User: What is the target, and where does the binder sit?

Expert: The target is a Rap1a immunity protein domain-containing protein from Massilia, possibly just one domain of it. The site combines a helical face, bearing both hydrophobic and acidic side chains, with nearby loops. The structures here are computed rather than measured, and every verdict on binding is a prediction drawn from a modelled interface.

User: Here is the target sequence: MARKQQTATYAVALLVAMLPVEVPAAPYIPTLTGEKFVRDMLAAPDNGAASMRRERAMGYMDGVMDGTAGLLWCPAGQHVGHELNYLAAEQMKSLPAEQLKKGAAPLVVAALAKIYPCPIKRRPS

And here is the starting minibinder, 76 residues long: GLSEDELVRIMPSLSEEELEAFVEKELAKAKTVEEVERVREALHRAYPIGGPKVAKGFVLVHEAEKRKRAEEARAQ

Predicted starting complex, target first:
């Protein structure tokens, strides 16, 4: 007798589990927006606060580069120091304001991929 | 074009806008990747810690290098 009740209970549970529950994703709030990254990289050196923000933006970008090099962009190994930071900031500076309100990391990766795209491997012909 | 040492002596005296124009002018004279690299090295020597002043100069150097490397690849 209870087995039919358990079967109906399983069917209801399965139906609930099979329904596409569109749980609203909590938005990830980036630690740095593209707008702030560009502003901090390109700010005039007018006081120590500007230098501190620039150093933090550079460290942020270093982390992005470390996590994505050879995967999402392919460094040529020809540049050292801060050159890539400024190349990326200058490329991002021209993006629409709506794009710059998004997180900096994806925008930095997109800029790096334009600067140093990964080669498409070609088959021998 | 100017030697790397001459470039390094001139660049620090220039404003941001003058530096951009100067770099563009020197790169227009460059015929090889090596001549573009001379300008790049001068930028690094003149601005060893970087800064927003040098940012557009690095853009110009990168674009010039891309153009010269493409020309060399096509010649092969």
């Amino acid at each position: 007798m209870a087995r039919k009740q358990q079967t109906a209970t399983y069917a209801v549970a399965l139906l609930v589990a099979m329904l596409p529950v569109e749980v609203p994703a909590a938005p990830y709030i980036p630690t740095l927006t593209g707008e702030k990254f560009v502003r901090d990289m390109l700010a005039a050196p007018d006081n120590g606060a500007a230098s501190m923000r620039r150093e933090r933006a550079m460290g942020y970008m270093d982390g992005v580069m470390d996590g994505t090099a050879g995967l999402l962009w392919c460094p040529a190994g020809q540049h050292v120091g801060h050159e890539l930071n400024y190349l990326a900031a200058e490329q991002m500076k021209s993006l629409p304001a709506e794009q710059l309100k998004k997180g900096a990391a994806p925008l930095v990766v997109a800029a790096l991929a334009k600067i140093y795209p990964c080669p498409i491997k070609r088959r021998p012909s | 074009g100017l030697s790397e040492d001459e470039l390094v002596r001139i660049m620090p005296s220039l404003s941001e806008e003058e530096l951009e124009a100067f770099v563009e002018k020197e790169l227009a004279k460059a015929k090889t990747v090596e001549e573009v690299e001379r300008v790049r090295e001068a930028l690094h020597r003149a601005y060893p810690i970087g800064g927003p002043k040098v940012a557009k100069g690095f853009v110009l150097v990168h674009e010039a290098e891309k153009r010269k490397r493409a020309e060399e690849a096509r010649a092969q």

How do they meet?

Expert: From the binder's third helix, R40 and H44 reach target E83. Along its fourth helix, P52 meets target L42, while A55, K56, F58, V59 and H62 cover a surface including Y86, L87, E90 and I115. This is the first template, the design that candidates are built on and compared with.

User: What does G51→Q do, in the loop before the fourth helix?

Expert: The candidate ranks higher and becomes the template. Glycine's backbone hydrogen bond to target Y86 gives way to a glancing contact, while binder V54 settles against that tyrosine. The new packing may outweigh the lost bond.

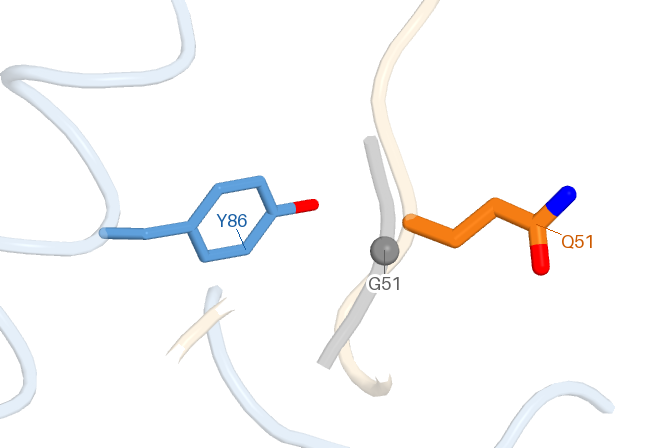
G51→Q beside target Y86, with the old side chain in gray, the new one in orange and target residues in blue. Here and below, any dashes link polar atoms that lie close in one sampled model; the text counts only contacts that most of the models share.

User: And H44→Q, in the third helix?

Expert: It ranks far lower. In the template, histidine lies against target V80 and H82 and hydrogen-bonds to H82 and E83. With glutamine, the binder cannot be placed reliably. Glutamine can also form hydrogen bonds, so the ring's shape may matter.

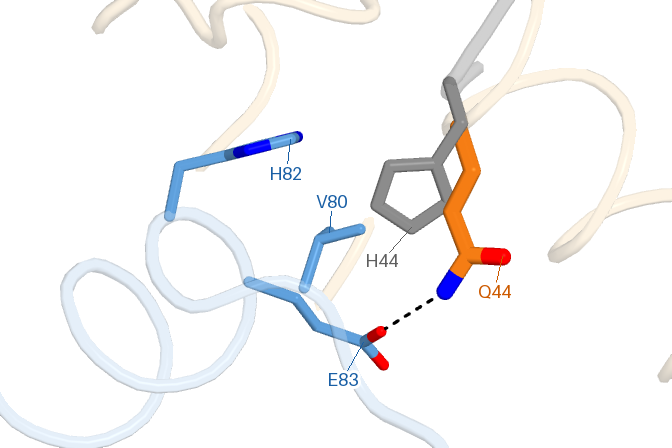
H44→Q with target V80, H82 and E83.

User: What about H62→L, further along the fourth helix?

Expert: The modelled interface deteriorates sharply. Histidine spans target L87 and I115, whereas leucine touches E83 and L87. Binder K66 picks up I115 and the K114 backbone, but V54 loses Y86. Hydrophobic bulk alone seems a poor substitute for the ring.

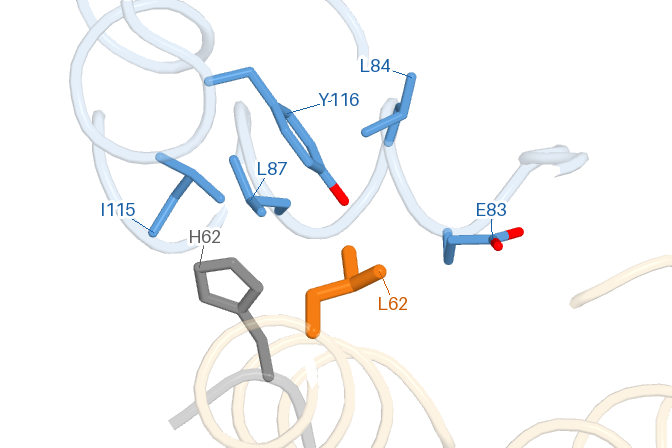
H62→L with target E83, L84, L87, I115 and Y116.

User: Binder K56 sits near another positive charge, target K93. How does K56→I fare?

Expert: The calculation strongly disfavors it. Isoleucine removes that like-charge pairing, yet no dependable binding arrangement emerges. Target E90 is also close, so a positive charge here may help more than it costs.

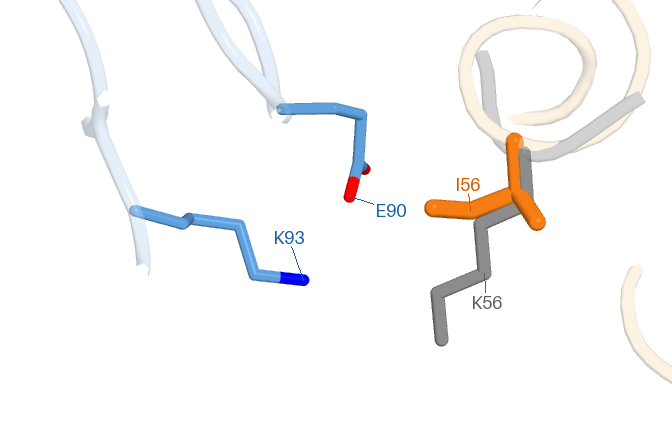
K56→I laid onto the template's pose, with target E90 and K93.

User: Back in the loop, what happens with Q51→E?

Expert: This is predicted to destabilize the complex greatly. Glutamine only grazes target Y86, and with glutamate the binder's position becomes uncertain. So light a contact does not explain the result, though negative charge may be unwelcome near this acidic face.

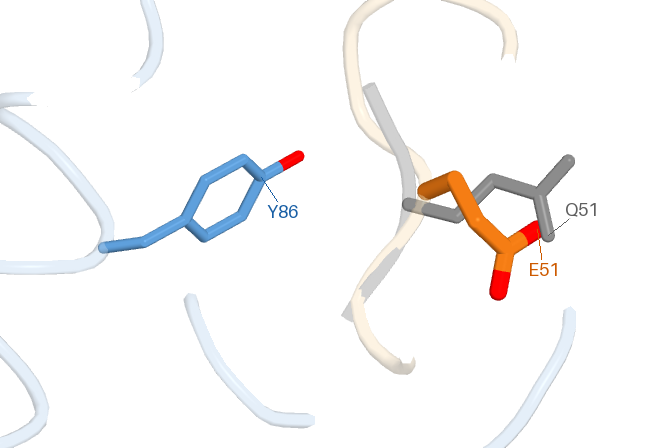
Q51→E beside target Y86.

User: And P52→G, at the start of the fourth helix?

Expert: The candidate ranks much lower. Proline rests against target L42 and R54, while glycine merely brushes M41, L42, A43 and Y86. Contacts appear elsewhere, including backbone hydrogen bonds, but binder F58 loses target H82. Position 52 probably needs a side chain to fill the space.

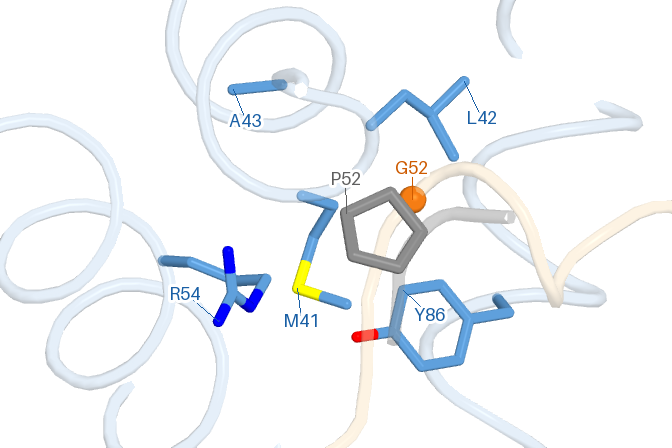
P52→G with target M41, L42, A43, R54 and Y86.

User: How about H62→V?

Expert: Here the modelled interface deteriorates badly. Valine keeps target L87 but loses I115, and binder V59 slips off L87. As with leucine, binder K66 takes up I115 without rescuing the candidate. Both results suggest that position 62 should itself reach across L87 and I115.

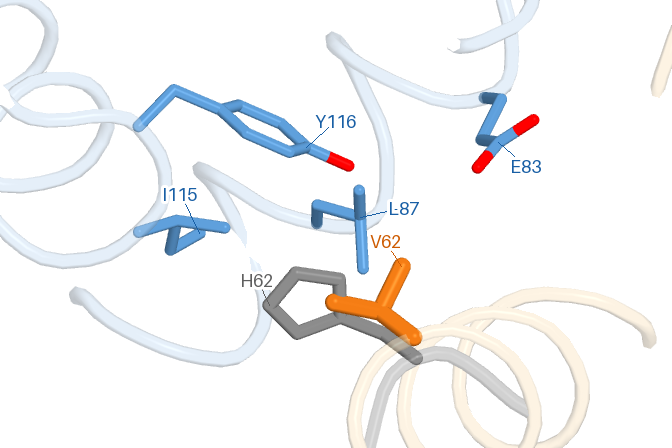
H62→V with target E83, L87, I115 and Y116.

User: What comes of V59→L, in the middle of that helix?

Expert: It is heavily disfavored by the calculation. Leucine retains valine's contacts with target L87 and E90 and adds Q91, but binder V54 leaves Y86 and K56 moves away from target K93. The longer side chain may nudge the helix out of place.

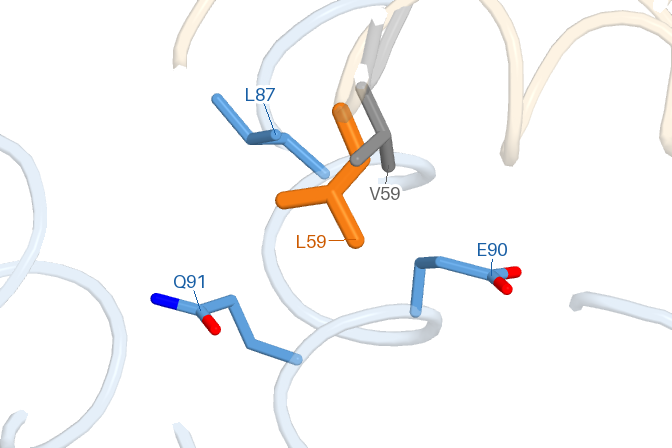
V59→L with target L87, E90 and Q91.

User: What does P52→R do?

Expert: It ranks far below the template. Arginine gives up proline's contact with target R54, lies along L42, A43 and A44, and hydrogen-bonds to the L42 backbone. The backbones of binder residues 51 and 52 also bond to target Y86. These contacts do not explain the drop, though a long cation near target R54 may be costly.

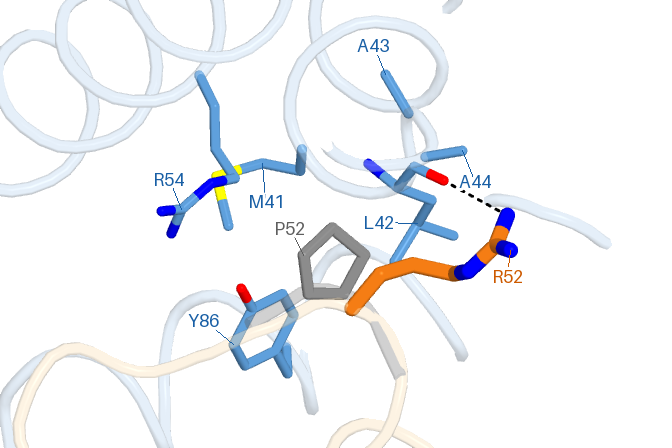
P52→R with target M41, L42, A43, A44, R54 and Y86.

User: And F58→M, in the fourth helix?

Expert: The prediction is a severely destabilized complex. Phenylalanine nestles among target H82, E83, Y86 and L87, whereas the methionine candidate finds no trustworthy placement. A flexible chain probably cannot replace the broad, rigid ring.

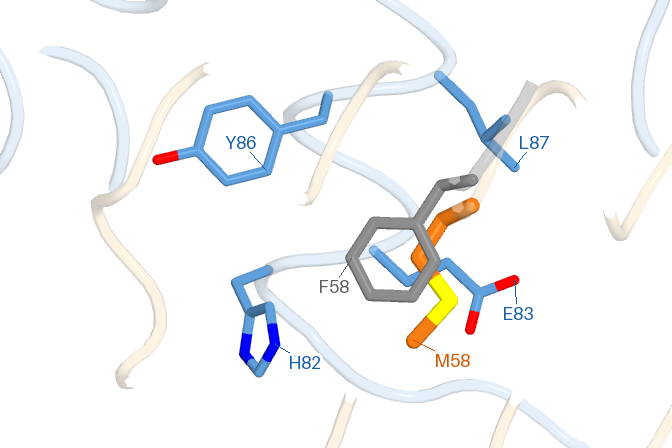
F58→M laid onto the template's pose, with target H82, E83, Y86 and L87.

User: How does P52→N compare?

Expert: The modelled interface improves, and this becomes the template, carrying Q51 and N52. Where proline touches target L42 and R54, asparagine lies along L42, A43 and A44 and hydrogen-bonds to the L42 backbone. Binder Q51 gains target P45 and a backbone bond to Y86, and the I49 backbone bonds to target R54. Arginine makes similar local contacts, so asparagine's advantage may lie in making them while staying compact and neutral.

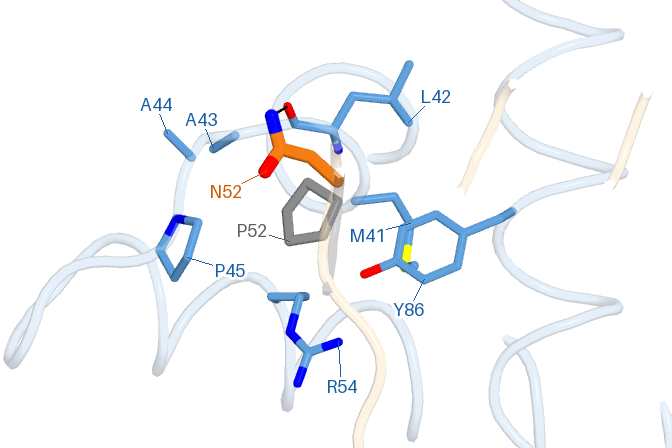
P52→N with target M41, L42, A43, A44, P45, R54 and Y86.

User: What about K56→R?

Expert: The calculation favors it, so R56 joins the template. Lysine sits near the like charge of target K93, whereas arginine rests against E90 and forms a salt bridge with it. Binder H44 also gains packing and a hydrogen bond with target H82. Arginine's broad charged tip plausibly suits E90 better.

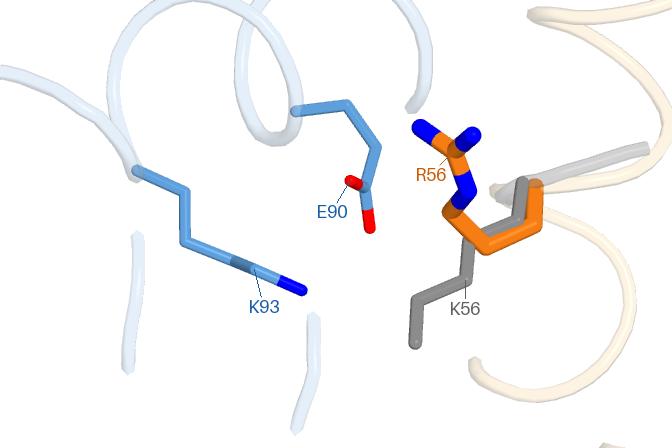
K56→R with target E90 and K93.

User: Next door, what does A55→E do?

Expert: It ranks much lower. Alanine fits against target Y86 and E90, and with glutamate no convincing complex forms. A larger, acidic side chain would likely crowd the tyrosine and repel E90.

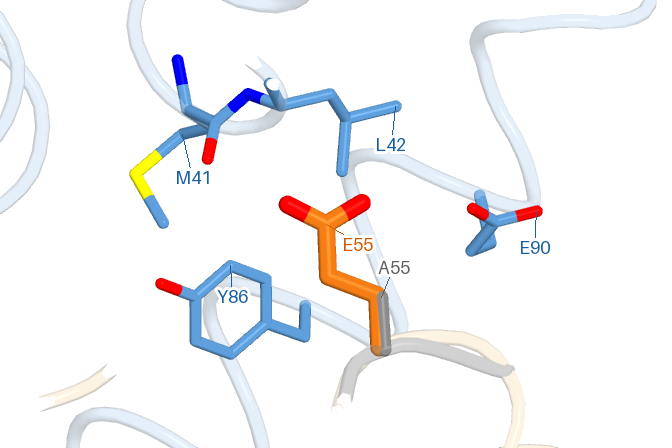
A55→E laid onto the template's pose, with target M41, L42, Y86 and E90.

User: And R56→E?

Expert: This mutation is predicted to destabilize the complex markedly. Arginine's salt bridge partner, target E90, would now face another acid, and the binder's placement becomes unreliable. Together with the isoleucine result, this suggests that position 56 needs a positive charge.

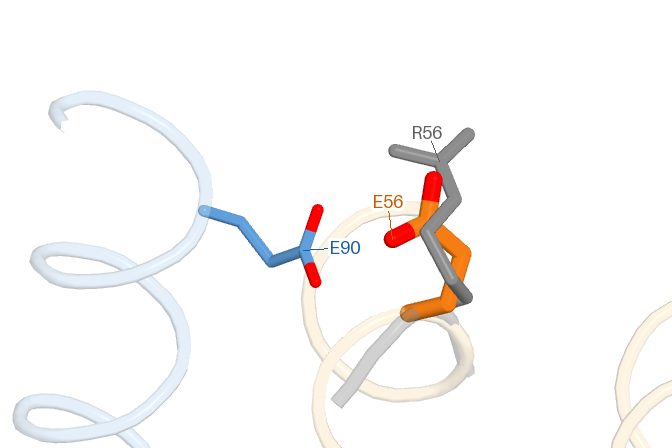
R56→E laid onto the template's pose, with target E90.

User: What happens with H44→F?

Expert: The calculation disfavors it by a wide margin. Histidine contacts target V80, H82 and E83 and hydrogen-bonds to the latter two. Phenylalanine offers a ring without those bonds, and its binding arrangement is left unresolved. Since glutamine also ranks far lower, the position seems to need both ring shape and polarity.

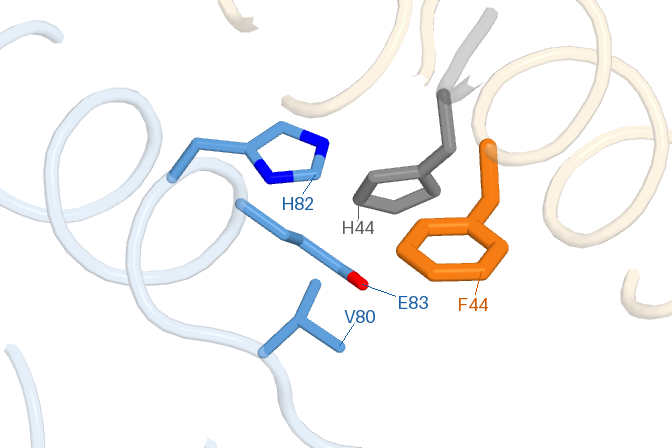
H44→F with target V80, H82 and E83.

User: And F58→R?

Expert: The candidate ranks far lower. Phenylalanine lies against target H82, E83 and Y86, and with arginine the binder has no well-defined position. Although E83 could offer a charge partner, this spot appears to prefer an aromatic ring, as methionine also suggests.

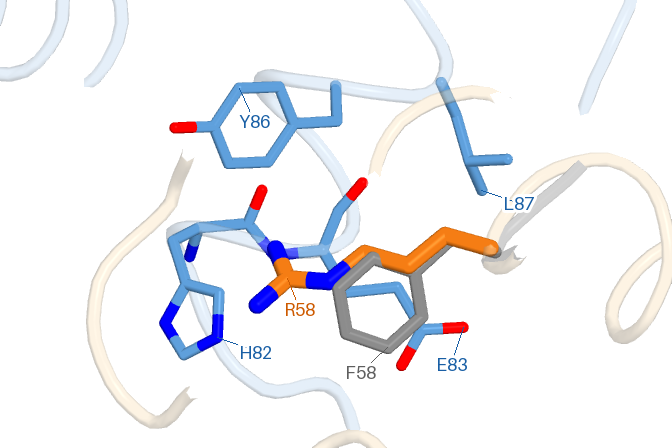
F58→R laid onto the template's pose, with target H82, E83, Y86 and L87.

User: Which design comes out best overall?

Expert: The template carrying G51→Q, P52→N and K56→R. It ranks far higher than the start, and its interface is predicted with confidence.

Its sequence is: GLSEDELVRIMPSLSEEELEAFVEKELAKAKTVEEVERVREALHRAYPIGQNKVARGFVLVHEAEKRKRAEEARAQ

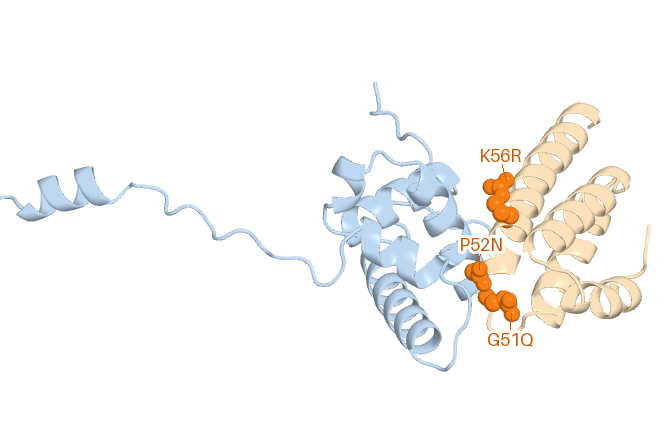
The whole final complex, with the target pale blue, the binder pale orange and side chains that differ from the start as orange spheres.

User: So what does this target want from a binder?

Expert: The predictions favor a closely fitted helix with polar contacts around it. On the binder, they favor aromatic F58 against target H82, E83 and Y86, small A55 and V59 beside E90, and H62 spanning L87, I115 and Y116. Binder H44 supplies a hydrogen-bonding ring for target H82 and E83, alongside the untested R40 salt bridge to E83. Neutral amides suit binder positions 51 and 52, by the target's L42 to P45 stretch, and arginine at 56 pairs with target E90.

The predictions disfavor acids at binder positions 51, 55 and 56, isoleucine at 56, leucine at 59, glycine or arginine at 52, and every replacement tried for the rings at 44, 58 and 62. Extra contacts alone are a poor guide, because side-chain size and charge also appear to need to match their surroundings.